# Substitutions in a nanobody against 5-carboxymethyl-2-hydroxymuconate isomerase

The binder covers a mostly helical patch and an adjoining loop on 5-carboxymethyl-2-hydroxymuconate isomerase from Insolitispirillum peregrinum. On this surface, nonpolar alanine, proline and valine side chains lie beside acidic ones. All structures and binding outcomes here come from computation rather than measurement.

Target sequence: MPQIRLECSREMADALDTASLFASLHTLVIEKANATLAACKSRVAVIDKVYVADGAADRDMAHLDIGLLTGRTPEVLTAVGSEALALLRQHVAPVAEAKGLRVETSVRLVDMPPALYFK

Starting nanobody (VHH, 118 residues): QVQLVESGGGLVQAGGSLRLSCAASGSTISIYLMGWYRQAPGKQRDFLAVITDDGKAYYADSVKGRFTISRDNAKNTAYLQMNSLKVEDTAVYYCAAIEARNLDQRYWGQGTQVTVSS

The predicted pose of the binder on its target:
């Protein structure tokens, strides 16, 4: 049951094509992690205040959590993580350029044991 | 690595149109974000537009609706269509090729002058 959360500033949330990003991420987890489309759920969590590195005004961030049920191999998890980061960077790059922002990107895979996940 | 040459600048009357071209060599533009910038005398270089490798365009508010960025990867060329030109659009216009995975890695053309007369 892929649970995907993009955490970013209001400015980034307003500018990103999140529908395109989430569609690409759903395709990724279906193809690489054997998820089903109906099980994929994505959201944006808007953070009111960010402080990145030295706190410079042009510093910003976009962080992606991808929750997957336990049972994938390390090789699958590495492929999902690295390809998700590439997708995130591709979506962030033109926005960061247009706004003159230095945007830090990251992806975290979150393990979801079936005994702890109810739907 | 990639070399960029802008063309299509010149003198134009206010209200007129101009199409700039940015011809690339040494590498295909298909791997880059392509951008247009301008610099008026005594001012810093201003962002105008950027277009992704798959054609999604982003614009500065000052030119939105008047300028259109496009690319033709088969011709290895990016374009800036400028309509409804104003005297304040007078500047040297620069093309850039920018790596999406490393925004610090960018390549510039030499610029083309655009002069808008009243």
């Amino acid at each position: 049951m892929p649970q995907i959360r993009l955490e970013c500033s209001r400015e980034m949330a307003d500018a990103l094509d999140t529908a395109s990003l989430f569609a690409s991420l759903h395709t990724l987890v279906i193809e690489k992690a054997n998820a089903t489309l109906a099980a994929c759920k994505s959201r944006v969590a808007v953070i009111d205040k960010v402080y990145v590195a030295d706190g410079a005004a042009d510093r910003d961030m976009a962080h992606l959590d991808i929750g997957l049920l336990t049972g994938r191999t390390p090789e699958v998890l590495t492929a999902v993580g690295s390809e998700a980061l590439a997708l995130l960077r591709q979506h962030v790059a033109p926005v960061a350029e247009a706004k003159g922002l230095r945007v830090e990107t990251s992806v975290r895979l979150v393990d979801m044991p079936p005994a702890l996940y109810f739907k | 690595q990639v070399q960029l040459v802008e063309s299509g600048g010149g003198l134009v009357q206010a209200g007129g149109s101009l199409r700039l071209s940015c011809a690339a060599s040494g590498s295909t533009i298909s791997i880059y974000l392509m951008g247009w910038y301008r610099q008026a005398p005594g001012k810093q270089r201003d962002f105008l537009a950027v277009i992704t490798d798959d054609g999604k365009a982003y614009y500065a508010d000052s030119v939105k609706g008047r300028f259109t960025i496009s690319r033709d990867n088969a011709k290895n060329t990016a374009y800036l269509q400028m309509n409804s030109l104003k005297v304040e659009d007078t500047a040297v216009y620069y093309c850039a090729a920018i790596e999406a995975r490393n925004l610090d890695q960018r390549y510039w053309g030499q610029g083309t002058q655009v002069t808008v007369s009243s």

Numbering is sequential along each chain. Target residues are labelled as such, and all others belong to the binder. The parent sequence is the best design so far, from which each mutant is made.

## 1. T52I

T52I alters a CDR2 threonine that rests against target P94. With this substitution, the modelled complex seems more loosely bound. No reliable pose emerges, so the new contacts are unknown. Isoleucine may be too bulky for the space beside the proline.

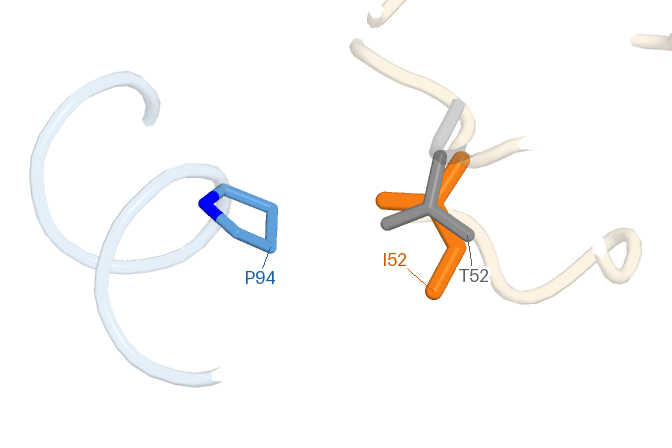
T52I beside target P94, with the old side chain in gray, the new one in orange and the target in blue. Each close-up shows one of several predicted models, with close polar atoms joined by dashes; some don't hold up in repeat predictions, and the text doesn't count them.

## 2. I31F

I31F places an aromatic ring in CDR1, where the isoleucine has no consistent target contact. This mutant is predicted to bind more loosely than the parent sequence. Its placement is uncertain, and the contacts do not explain the loss.

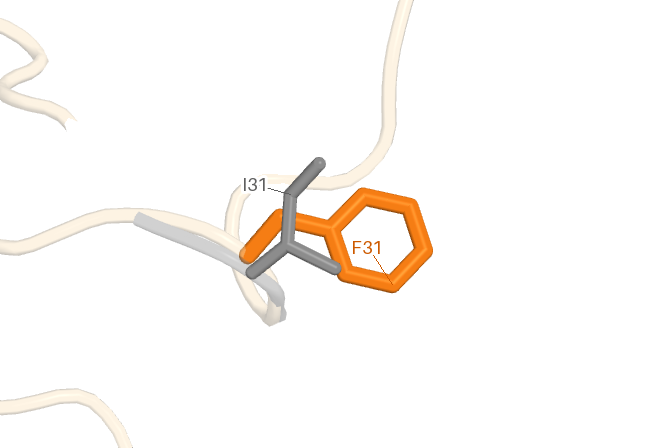
I31F, with no target residue near enough to be drawn.

## 3. R106E

R106E reverses the charge of a CDR3 arginine that forms a salt bridge with target E97. The mutant behaves in the model as a severely compromised binder. It has no dependable pose, probably because an attractive ion pair gives way to repulsion between carboxylates.

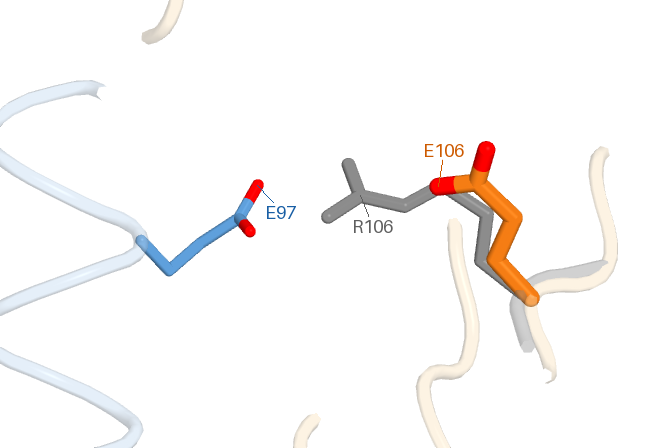
R106E near target E97, with the mutant laid onto the earlier design's pose.

## 4. Y58K

Y58K replaces a framework tyrosine lying against target P94 and V95. For this mutant, predicted affinity falls relative to the parent sequence. The binding geometry is unresolved, but a flexible, charged lysine is plausibly a poor substitute for a flat ring over nonpolar side chains.

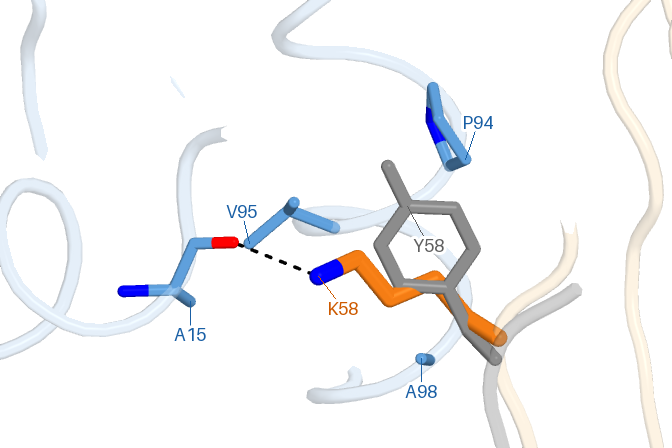
Y58K with target A15, P94, V95 and A98.

## 5. L103G

L103G removes a CDR3 side chain that contacts target A93. Once it is introduced, the nanobody is predicted to become a tighter binder, and L103G enters the parent sequence.

G103 only grazes target R89, but contacts appear elsewhere: D53 and R101 hydrogen-bond to target Q90, and R101 forms a salt bridge with target E83. Glycine's small size and backbone freedom may let the loop settle against these polar residues.

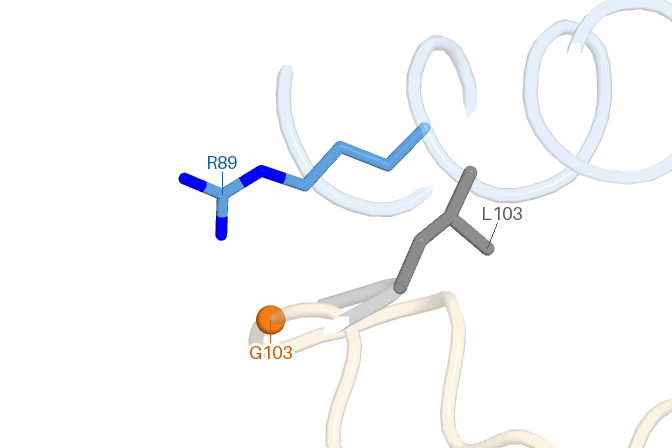
L103G near target R89, with the old binder laid onto the new pose.

## 6. R106Y

R106Y puts tyrosine in place of the CDR3 arginine paired with target E97. Computationally, this mutant binds far less favorably than the parent sequence, and it cannot be placed reliably. Since both a neutral and an acidic replacement do badly, the positive charge probably matters.

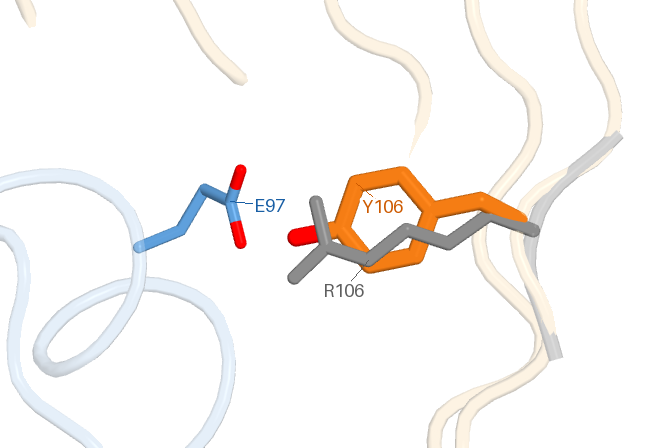
R106Y near target E97, with the mutant superimposed on the earlier design's pose.

## 7. E99D

E99D shortens an acidic CDR3 side chain that has no persistent target contact. With this substitution, the modelled complex seems much more loosely bound. No trustworthy pose is available to explain why, although an indirect effect on this version of the loop is possible.

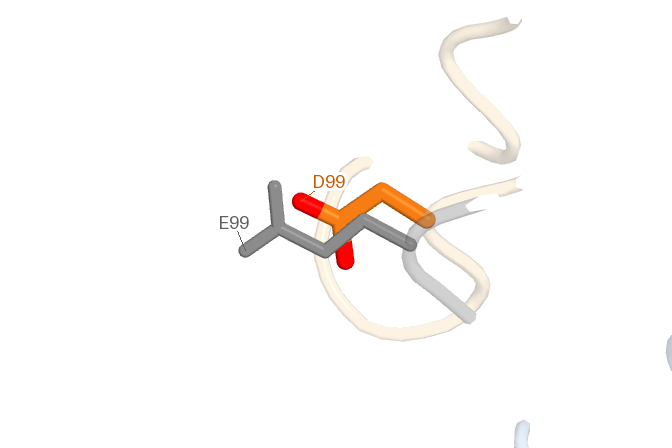
E99D, with no target residue close enough to show.

## 8. D54A and N102Y

D54A removes a CDR2 charge with no stable target contact, while N102Y replaces a CDR3 asparagine that brushes target R89. The double mutant is predicted to bind more tightly, and both substitutions join L103G in the parent sequence.

A54 still lacks a stable contact, whereas Y102 lies against target A86. The backbones of A100, R101 and G103 gain hydrogen bonds to target R89. The ring may brace the loop by covering the small alanine on the helix, but neither substitution is tested alone, so the gain belongs to the pair.

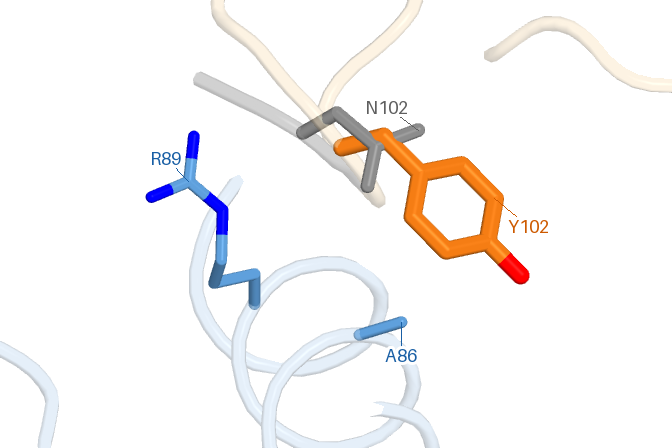
N102Y with target A86 and R89.

## 9. A100W

A100W enlarges a CDR3 residue whose backbone hydrogen-bonds to target R89. The mutant behaves as a poorer binder in the prediction.

W100 keeps that bond and presses against target R89, Q90 and A93, while I98 gains contact with target E97. However, packing is lost between F47 and target E97, K56 and target D17, and R101 and target A86. The bulky indole appears to gain local contact at the expense of the wider fit.

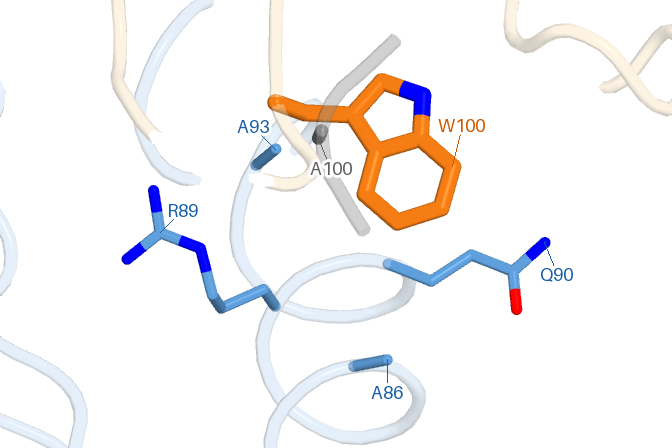
A100W with target A86, R89, Q90 and A93.

## 10. Y58Q

Y58Q exchanges the framework ring covering target P94 and V95 for a polar amide. Predicted affinity falls sharply relative to the parent sequence, and the pose is undetermined. Together with Y58K, this suggests that the patch needs a broad hydrophobic face.

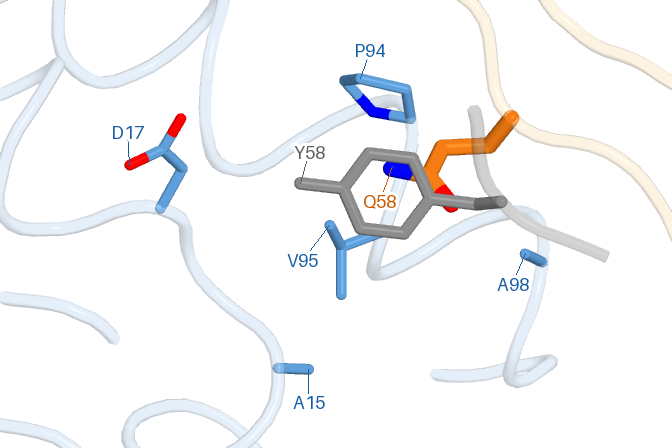
Y58Q with target A15, D17, P94, V95 and A98.

## 11. E99D

E99D is now made in a parent sequence that includes D54A and N102Y, where E99 in CDR3 still has no persistent target contact. Once it is introduced, the nanobody becomes a tighter binder in the model, and the substitution is carried forward.

D99 makes only marginal contact with target Q90, but that glutamine changes partners. It loses hydrogen bonds from D53 and R101, gains one from the I31 backbone and packs against L33. Y58 also gains a hydrogen bond to the backbone of target A15. The contrast with mutant 7 suggests that the shorter acid helps only in the loop arrangement produced by D54A, N102Y or both.

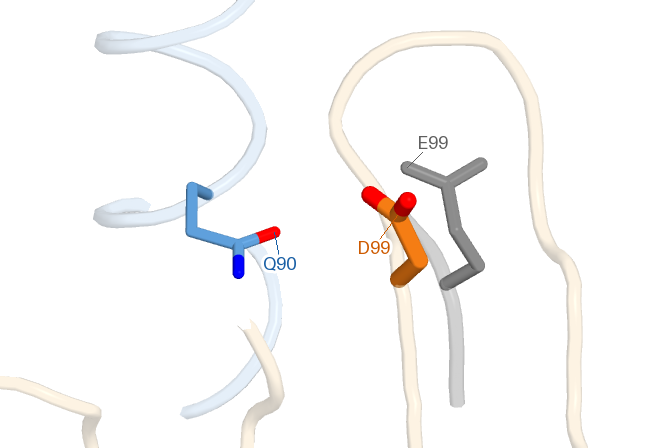
E99D beside target Q90.

## 12. Y102L

Y102L replaces the CDR3 ring on target A86 with a branched aliphatic group. This mutant is predicted to bind far more loosely. L102 holds no steady contact, I31 and L33 lose their interactions with target Q90, and Y58 loses its bond to target A15. Hydrophobicity alone seems insufficient without the reach or flat shape of tyrosine.

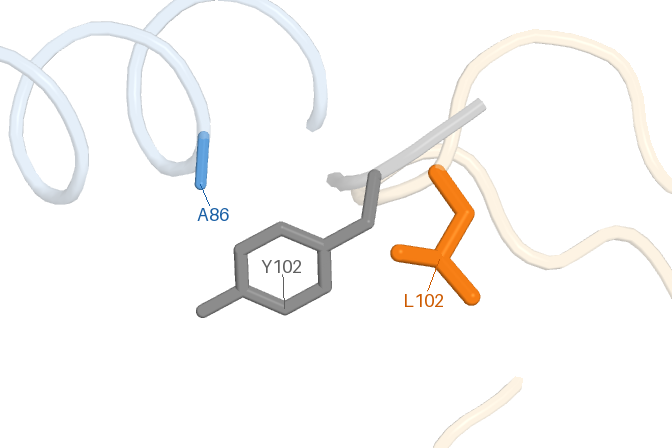
Y102L near target A86.

## 13. T52P and Y102K

T52P changes the CDR2 contact with target P94, and Y102K changes the CDR3 contact with target A86. The mutant behaves computationally as a greatly weakened binder.

P52 still meets target P94, but K102 finds no lasting partner. The I31 and A100 backbones lose their bonds to target Q90, and K56 no longer packs against target D17. Removal of the ring is a plausible cause given Y102L, although backbone restriction by proline may also contribute.

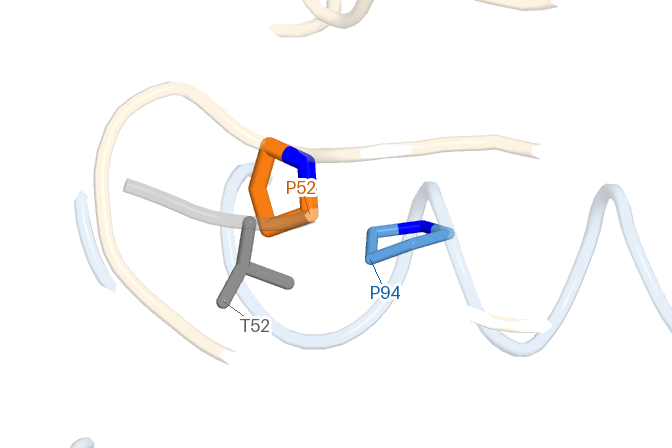
T52P beside target P94.

## 14. R101E

R101E reverses the charge of a CDR3 arginine that lies along target A86 and Q90 and bonds to the latter through its backbone. For this mutant, computed affinity drops steeply, and no convincing pose remains. Glutamate may both lose the arginine's packing and be repelled by nearby target E83.

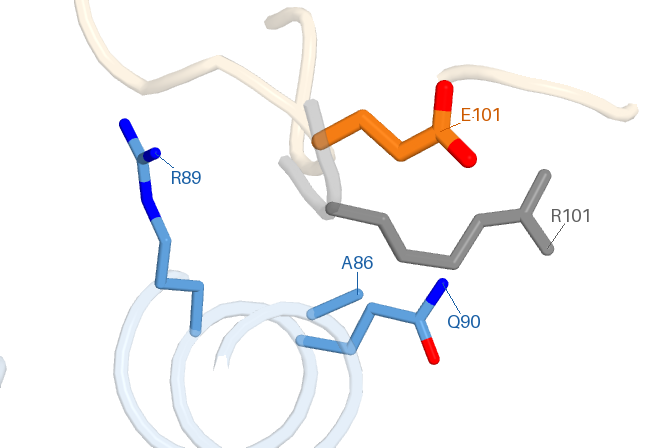
R101E with target A86, R89 and Q90.

## 15. R101F

R101F substitutes an uncharged ring for the same arginine on target A86 and Q90. Once it is introduced, the nanobody is expected to become a much weaker binder. Its contacts cannot be assigned with confidence. Bulk apparently cannot stand in for a long, flexible, positively charged side chain.

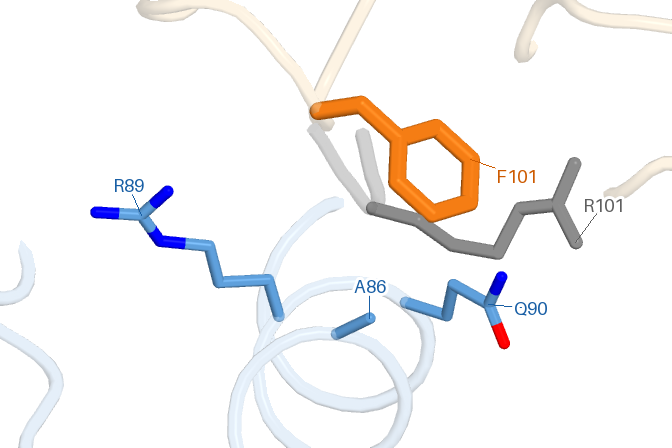
R101F with target A86, R89 and Q90.

## 16. A100L and R106K

Both substitutions lie in CDR3: A100L enlarges a residue whose backbone bonds to target R89 and Q90, and R106K alters the salt-bridge partner of target E97. Computationally, the mutant binds far less favorably than the parent sequence.

K106 keeps the bridge, but L100 trades the backbone bonds for packing against target Q90 and A93, and the binder shifts. I31 and L33 lose their hold on target Q90. L33 now meets target A93, I98 meets target E97, and K56 switches from packing to a salt bridge with target D17. Crowding at position 100 would agree with A100W, though its effect cannot be separated from that of R106K.

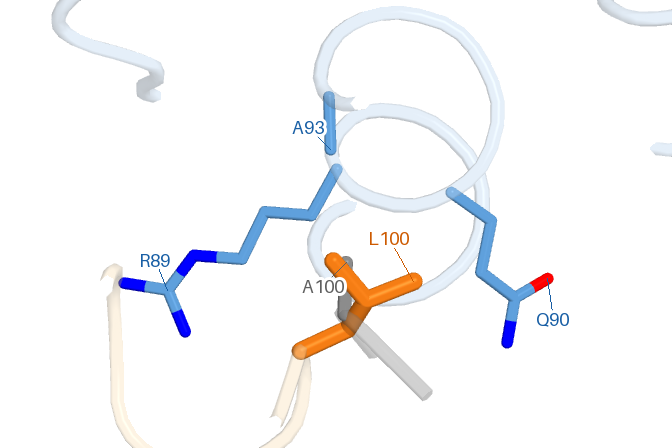
A100L with target R89, Q90 and A93.

## 17. Y102Q

Y102Q puts an amide in place of the CDR3 ring resting on target A86. With this substitution, the predicted complex seems much more loosely bound.

Q102 scarcely reaches target R89. R101 regains its salt bridge with target E83 and its hydrogen bond to target Q90, and L33 meets target A93. However, the same I31, L33 and Y58 interactions disappear as with Y102L, suggesting that Y102 helps orient the whole binder.

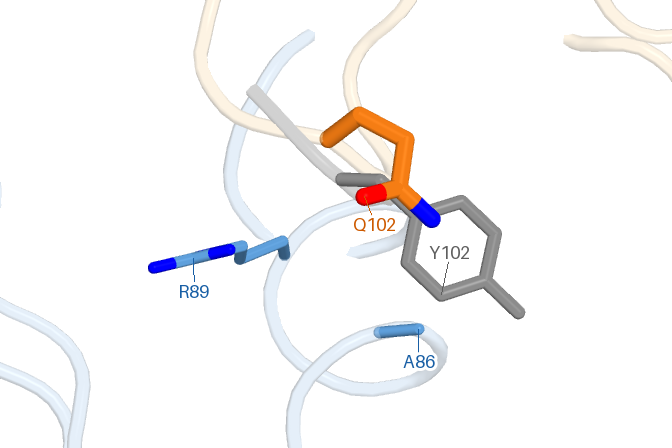
Y102Q with target A86 and R89.

## The final design and what the target wants

The best design is mutant 11, which carries D54A, E99D, N102Y and L103G. It is predicted to bind far better than the starting nanobody, and its interface is modelled with confidence.

Final sequence: QVQLVESGGGLVQAGGSLRLSCAASGSTISIYLMGWYRQAPGKQRDFLAVITDAGKAYYADSVKGRFTISRDNAKNTAYLQMNSLKVEDTAVYYCAAIDARYGDQRYWGQGTQVTVSS

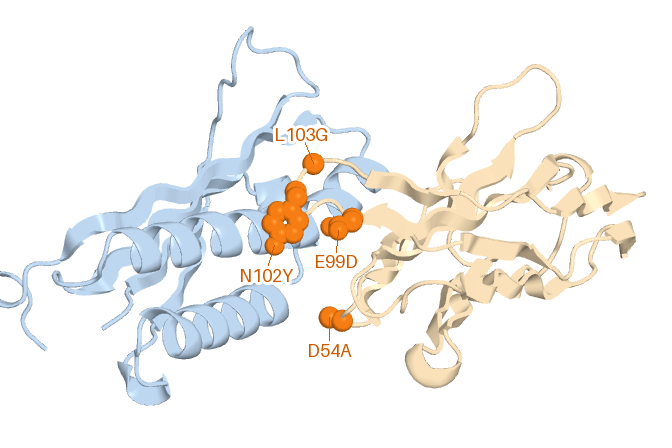
The final complex, with the target in pale blue, the binder in pale orange and side chains that differ from the start as orange spheres.

The predictions favor close packing around target P94 and V95, with tyrosine at binder position 58 and the compact threonine at 52, together with arginine at 106 opposite target E97. L33, Y37, F47, V50 and K56 also line the interface, although their preferences are untested.

Along target A86, R89 and Q90, the predictions favor a CDR3 that approaches closely enough for backbone hydrogen bonds, with a small residue at 100, arginine at 101, tyrosine at 102 and glycine at 103. Aspartate at 99 is favored only once D54A and N102Y are present, and it comes with a bond from the I31 backbone to target Q90.

They disfavor added bulk at 31, 52 or 100, loss of the ring at 58 or 102, and acidic or aromatic replacements for the arginines at 101 and 106.